Nanobody substitutions against the UPF0125 protein Lsai_1036

The target is the UPF0125 protein Lsai_1036 from Legionellaceae, or possibly one domain of it. The site addressed by the binder, a 119-residue nanobody, combines helical surface with neighbouring loops.

Target sequence: MIKVEVVYVPVTKAVVHRALDLKPGATVSDALHASEIYEIHPETRGYSVGIFSKQVSLAHVLKEGDRIEIYRPLILDPKESRRKKANVLSEKNKI

Starting nanobody: QVQLAETGGGLVQPGGARTLSCAASESVFRFSMLGWYRQAPGKPRELVAEITGSGRTYYGDSLKGRFTISRDNAANTVNLQMNNLAPEDTALYYCNALLDRNLQIFDYWGQGTQVTVSS

Co-folded model of the target and the binder:
């Protein structure tokens, strides 16, 4: 078993912090299901996730001690949009 | 844009069985999560069944082991086999998929297919 955590900071509620025991080879998607975060906070379905401040895919294979962080979407306004171009990798712009 | 299309809904007698299918415009094996939700009138949408990218399956607590989810590679569908249906299973059933593309996660929903259980 590997020990991992799922963390999410909702806009209006207390921080969610779930400690999980998963089988080796578990992915981020497996951790999200085990945490029940989509049932407790349905708004999180489709949010980006990261581990130690580095964004990862849902298929990312977990290691002992990983902390999965669910990121609220950024609210873009004209000021913020002009400042944020450096945060976008070329491959992340495809939609 | 991913397109999801449900089929297989309709009227079913209590104790009956039915298979729902969801056709996807991308390979069903590309989705990080792929499955089914349902919503009865006046109730919140709830998880029915889901397959994750690792191939693991998950089921909602209220289903009593009566439902089975699978992916059909030849048809490029995700299927929900429903057995021993009861009136409480009456709902609009939605196909849902999460696609992770270049570290962006896209959430897609079908239009839904109605399953009505009555004698």
């Amino acid at each position: 078993m590997i020990k991992v955590e799922v963390v999410y900071v909702p806009v209006t509620k207390a921080v969610v912090h779930r400690a999980l025991d998963l089988k080796p080879g578990a992915t981020v998607s497996d951790a999200l299901h085990a945490s029940e975060i989509y049932e407790i906070h349905p708004e999180t379905r489709g949010y980006s996730v990261g581990i130690f401040s580095k964004q990862v895919s849902l298929a990312h294979v977990l290691k002992e001690g990983d902390r999965i962080e669910i990121y609220r979407p950024l609210i873009l306004d004209p000021k913020e949009s002009r400042r944020k171009k450096a945060n976008v990798l070329s491959e992340k712009n495809k939609i | 844009q991913v397109q999801l299309a449900e089929t297989g809904g309709g009227l079913v007698q209590p104790g009956g069985a039915r298979t729902l299918s969801c056709a996807a415009s991308e390979s069903v094996f590309r989705f990080s999560m792929l499955g089914w939700y349902r919503q009865a009138p006046g109730k919140p949408r709830e998880l029915v069944a889901e397959i994750t990218g690792s191939g693991r399956t998950y089921y909602g607590d209220s289903l009593k082991g009566r439902f089975t989810i699978s992916r059909d590679n030849a048809a490029n569908t995700v299927n929900l086999q429903m057995n021993n249906l009861a009136p409480e299973d009456t709902a609009l059933y939605y196909c849902n998929a999460l696609l992770d593309r270049n570290l962006q996660i896209f959430d897609y929903w079908g239009q839904g297919t109605q399953v009505t259980v009555s004698s």

The site includes the target's helical Ser29, Asp30, His33 and Tyr38, and its loop stretches Arg45 to Val49 and Gln55 to Ala59. Numbering is sequential along each chain and follows no antibody scheme. All structures and binding outcomes here are computed, not measured. Each step modifies the current lead, initially the starting nanobody, and is judged against it.

For predicted binding, is the N96Q variant an upgrade or a downgrade? A downgrade. The binder's Asn96, in CDR3, hydrogen bonds to target Arg45. Glutamine offers the same amide one carbon farther out, yet the variant cannot be placed reliably on the target, which suggests that side-chain length matters here.

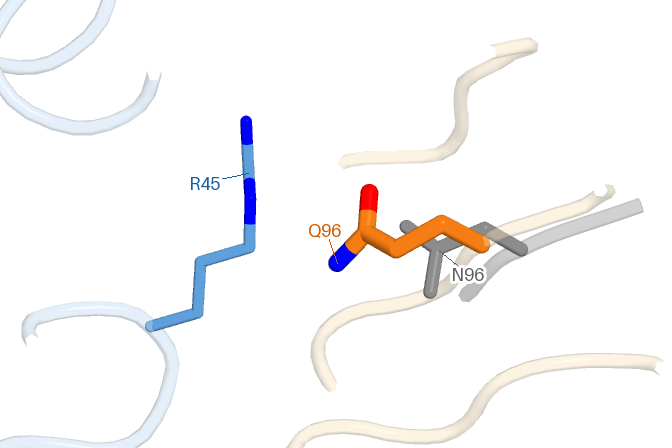
N96Q beside target Arg45, with the old side chain gray, the new one orange and target residues blue. Throughout, dashed lines are the polar contacts of just the one model drawn; the discussion ignores those that don't recur across predictions.

In which direction, if any, does Q104D move modelled binding? There is no real change, and the current lead stays. Neither glutamine nor aspartate at this CDR3 position keeps a steady contact with the target, so the new negative charge probably has little to act on.

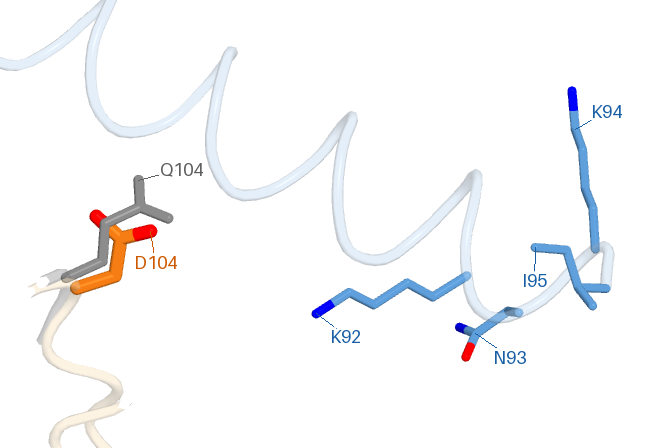
Q104D with target Lys92, Asn93, Lys94 and Ile95.

What is the expected affinity change for the L98W variant? A large decrease. Leu98 in CDR3 nestles against target Tyr38, Arg45 and Leu58, whereas tryptophan leaves the binding arrangement uncertain. Its broad, rigid ring may not fit the space that leucine fills.

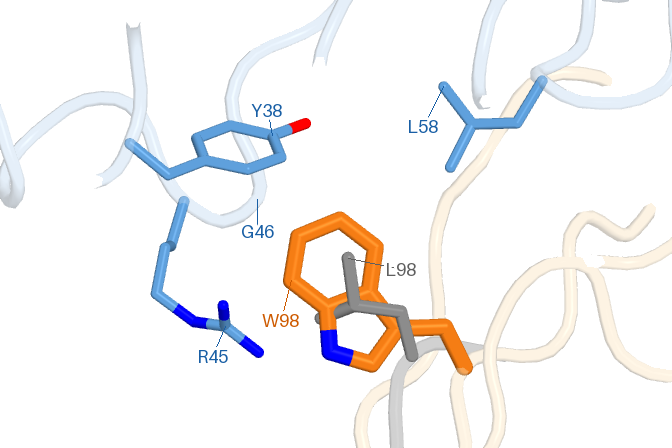
L98W with target Tyr38, Arg45, Gly46 and Leu58.

Does L103Y disrupt the binder's association with the target? No, predicted association is about the same, and the substitution is not kept. Leu103 in CDR3 lies along target Gln55, Val56 and Ser57, with a backbone hydrogen bond to Gln55. Tyrosine retains only the packing against Gln55 and Val56, so the position appears fairly tolerant.

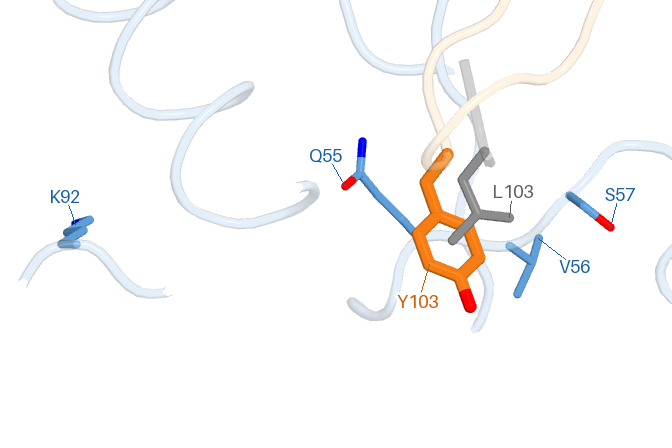
L103Y with target Gln55, Val56, Ser57 and Lys92.

How would you characterise the impact of T52I on the bound state? The modelled bound state is stabilised, and this variant becomes the current lead. Thr52 in CDR2 rests against target Ser29 and hydrogen bonds to target Asp30. Isoleucine keeps the first contact and loses the second, and binder Glu50 loses its salt bridge to target Arg45. A larger nonpolar side chain may cover the helix better, but the contacts alone do not explain the gain.

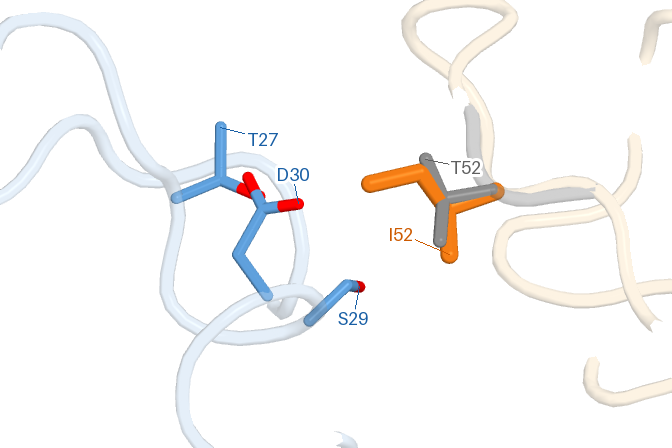
T52I with target Thr27, Ser29 and Asp30.

Is I105F an upgrade or a downgrade for computed binding? An upgrade, and it is carried forward. Ile105 in CDR3 touches target Gly46 and Leu58. Phenylalanine keeps both and also reaches Tyr47, Ser48 and Val49, although binder Leu98 loses contact with target Arg45. The flat ring plausibly helps by covering more of these two loop stretches.

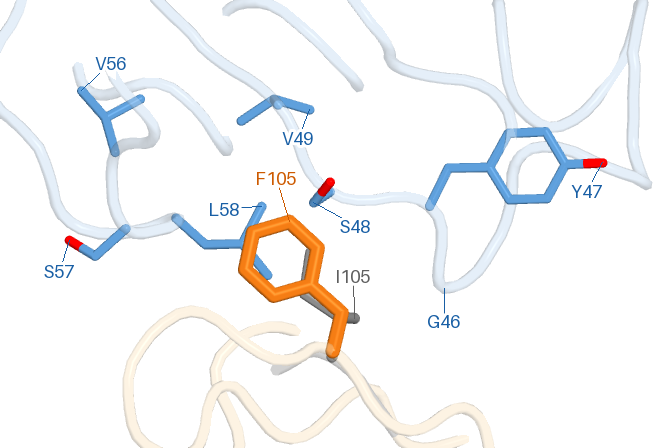
I105F with target Gly46 to Val49 and Val56 to Leu58.

Which way does predicted binding move with N96Y? Steeply downward. Tyrosine leans against target Arg45 without the hydrogen bond that asparagine makes, and binder Asp107 loses its salt bridge to the same arginine. Binder Asp61 no longer sits near the like-charged target Glu36, but any relief seems outweighed by the disturbed polar contacts.

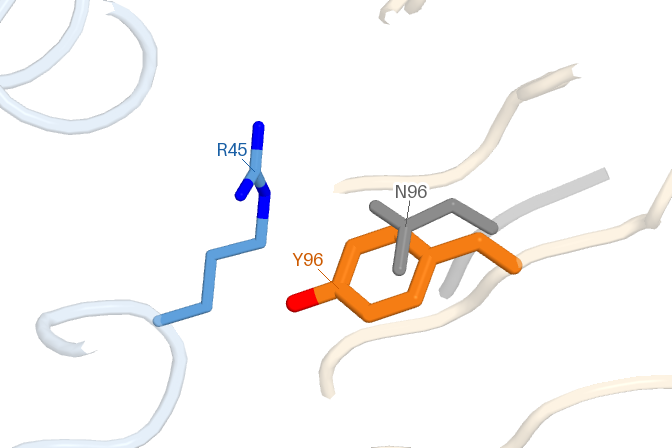
N96Y beside target Arg45.

What affinity change is expected from F105M? A decrease. Methionine preserves contact with target Gly46, Tyr47, Ser48 and Leu58 but misses Val49, and the return of binder Glu50's salt bridge to target Arg45 does not compensate. A flexible chain probably fills this surface less well than an aromatic ring.

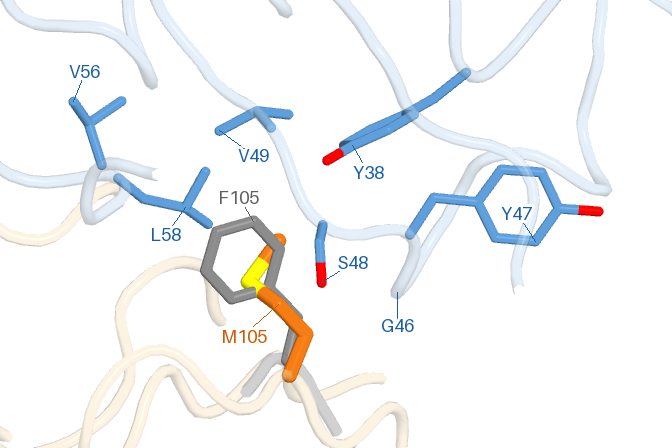
F105M with target Tyr38, Gly46 to Val49, Val56 and Leu58.

Does L98F disrupt association with the target? Yes, predicted association is severely disrupted. In the current lead, Leu98 sits against target Tyr38 and Leu58, and with phenylalanine no dependable binding mode emerges. Taken with the tryptophan result, this suggests that hydrophobicity is not enough and that leucine's smaller, branched shape matters.

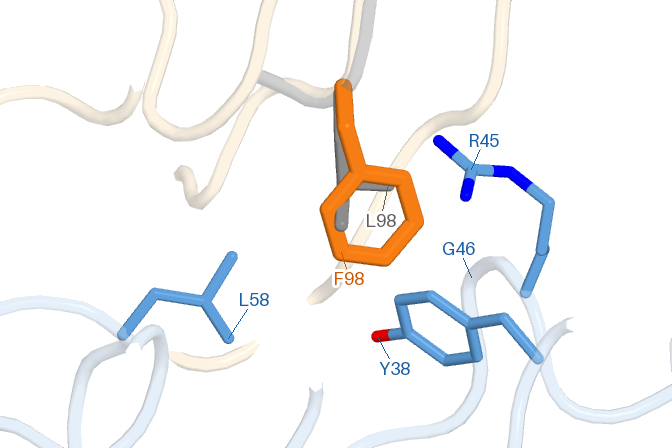
L98F with target Tyr38, Arg45, Gly46 and Leu58.

What does N96R do to the modelled bound state? It strongly destabilises it. The asparagine that hydrogen bonds to target Arg45 is gone, and the nanobody's placement becomes uncertain. Repulsion between the arginines could contribute, but neutral glutamine and tyrosine also lose ground, so excess size is the likelier common cause.

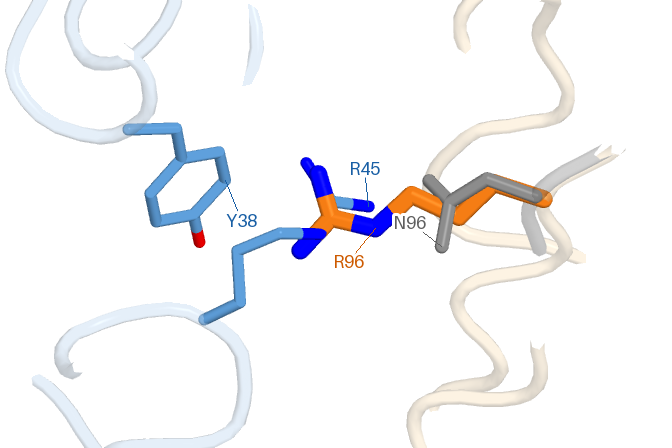
N96R with target Tyr38 and Arg45.

For predicted binding, is Y58L an upgrade or a downgrade? A large downgrade. The binder's Tyr58, in CDR2, hydrogen bonds to target Asp30 and lies against target His33. Leucine has neither a hydroxyl nor a ring for these jobs, which may be why the variant yields no trustworthy complex.

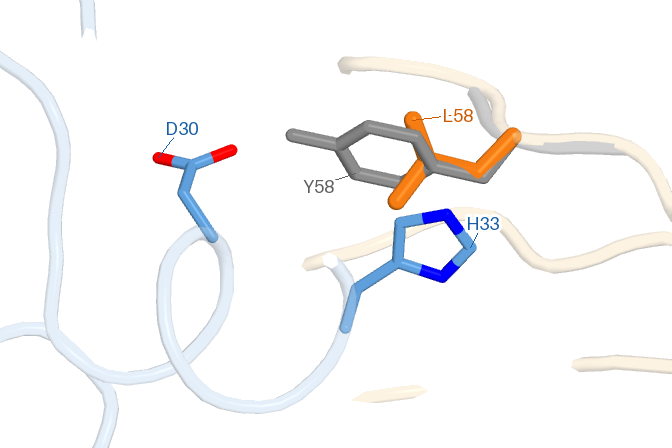
Y58L with target Asp30 and His33.

In which direction do M33N and L103S together move computed binding? Upward, and both join the current lead. In CDR1, Met33's contact with target Tyr38 gives way to a hydrogen bond from Asn33 to target Ser29. In CDR3, Leu103 at this stage only rests along target Gln55 to Ser57. Ser103 still touches Gln55 and Val56, hydrogen bonds through its own backbone to Gln55, and bonds to the backbone of Ser57.

Elsewhere, binder Phe105 gains contact with target Ser57, and binder Asp61 is no longer close to target Glu36. Binder Ser32 and Arg56 lose their packing against target Leu58 and Asp30, respectively. Small polar side chains seem suited to these polar partners, but neither substitution can be credited alone.

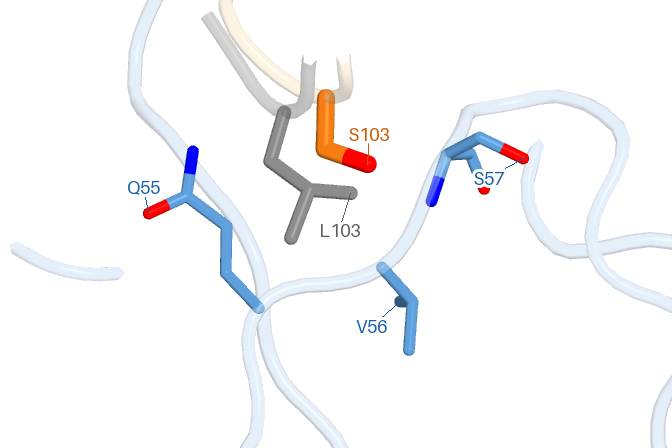
L103S with target Gln55, Val56 and Ser57.

What is the expected affinity change when L98Q is paired with D100G? A large decrease. Binder Leu98 contacts target Tyr38 and Leu58, while its CDR3 neighbour Asp100 touches target Ser57 and Leu58 and hydrogen bonds to the latter's backbone. The double variant has no reliable placement. Polarity at a hydrophobic contact, the lost aspartate side chain or a looser loop could each be responsible.

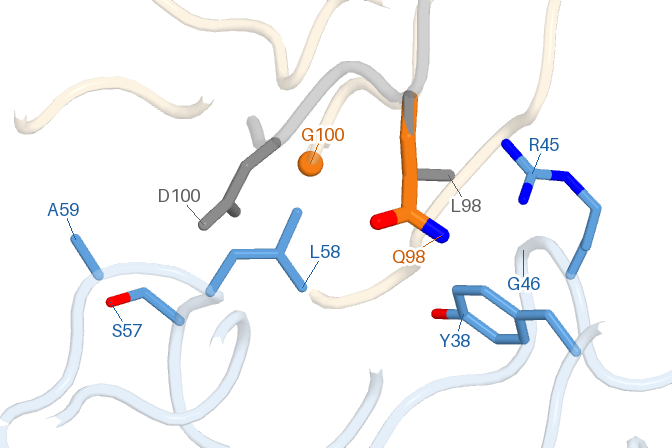
L98Q and D100G with target Tyr38, Arg45, Gly46 and Ser57 to Ala59.

Does G53L disrupt association with the target? No, predicted association is promoted, and the substitution is kept. Gly53 in CDR2 has no lasting target contact, and leucine only grazes target Leu58 and Ala59. Binder Arg56 regains its packing against target Asp30, so the loop may settle more favourably, though such small changes explain little.

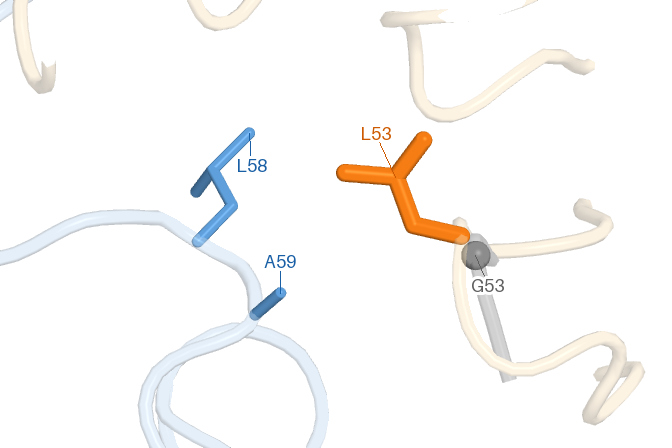
G53L with target Leu58 and Ala59.

How do R56K and D107G together affect the bound state? It is predicted to be greatly destabilised. In CDR2, Lys56 keeps arginine's salt bridge to target Asp30 but not its packing. In CDR3, Asp107 lies against target Arg45 and forms a salt bridge with it, whereas glycine merely brushes Arg45 and Gly46. The nanobody shifts, bringing its framework Tyr37 against target Tyr38 and its Leu47 against target Glu39, with a backbone hydrogen bond to the latter. The lost salt bridge is a plausible cause, but the two substitutions are not tested separately.

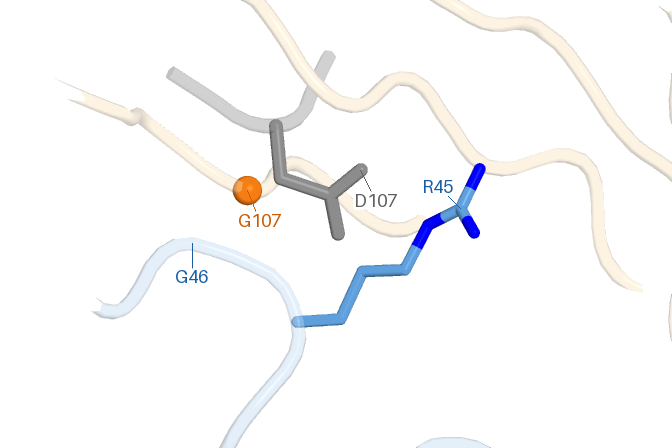
D107G with target Arg45 and Gly46.

Is I52G combined with L98W an upgrade or a downgrade for modelled binding? A large downgrade. Binder Ile52 covers target Ser29 and binder Leu98 meets target Tyr38 and Leu58, and replacing both leaves no convincing arrangement. L98W alone is very damaging in the starting nanobody and may suffice here, so the effect of glycine is unknown.

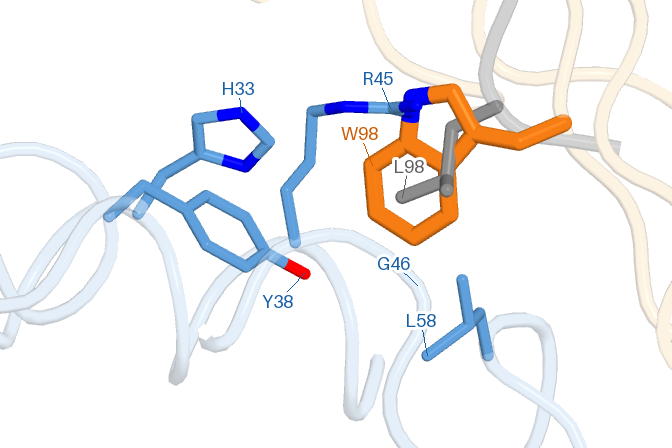
L98W with target His33, Tyr38, Arg45, Gly46 and Leu58.

The best design overall carries M33N, T52I, G53L, L103S and I105F. It is predicted to bind far better than the starting nanobody, and its interface is modelled with confidence.

Final nanobody: QVQLAETGGGLVQPGGARTLSCAASESVFRFSNLGWYRQAPGKPRELVAEIILSGRTYYGDSLKGRFTISRDNAANTVNLQMNNLAPEDTALYYCNALLDRNSQFFDYWGQGTQVTVSS

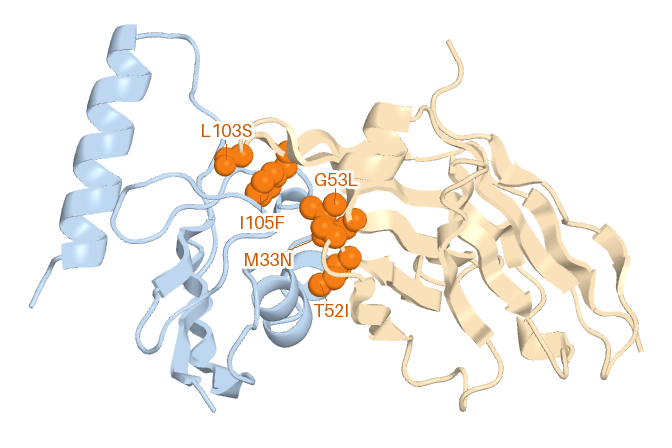
The final complex, with the target pale blue, the binder pale orange and side chains that differ from the start as orange spheres.

Against this target, the predictions favor a binder with carefully sized hydrophobic side chains in CDR3: leucine at 98 against target Tyr38 and Leu58, and phenylalanine at 105 across the two loop stretches. Around target Arg45, they favor a compact asparagine at 96, accompanied by the binder's Asp107 salt bridge, Tyr37 hydrogen bond and Trp109 packing. Binder Asp100 and Ser103 supply hydrogen bonds along target Gln55 to Leu58. On the helical side, the preferred binder meets target Ser29 with polar Asn33 and nonpolar Ile52, target Asp30 with Arg56 and Tyr58, and target His33 with that same tyrosine. Leucine is preferred to glycine at binder position 53, on the rim.

The predictions disfavor larger side chains at 96, aromatic rings at 98, methionine in place of Phe105 and leucine in place of Tyr58. They also advise against L98Q with D100G and R56K with D107G, although that evidence applies only to the pairs.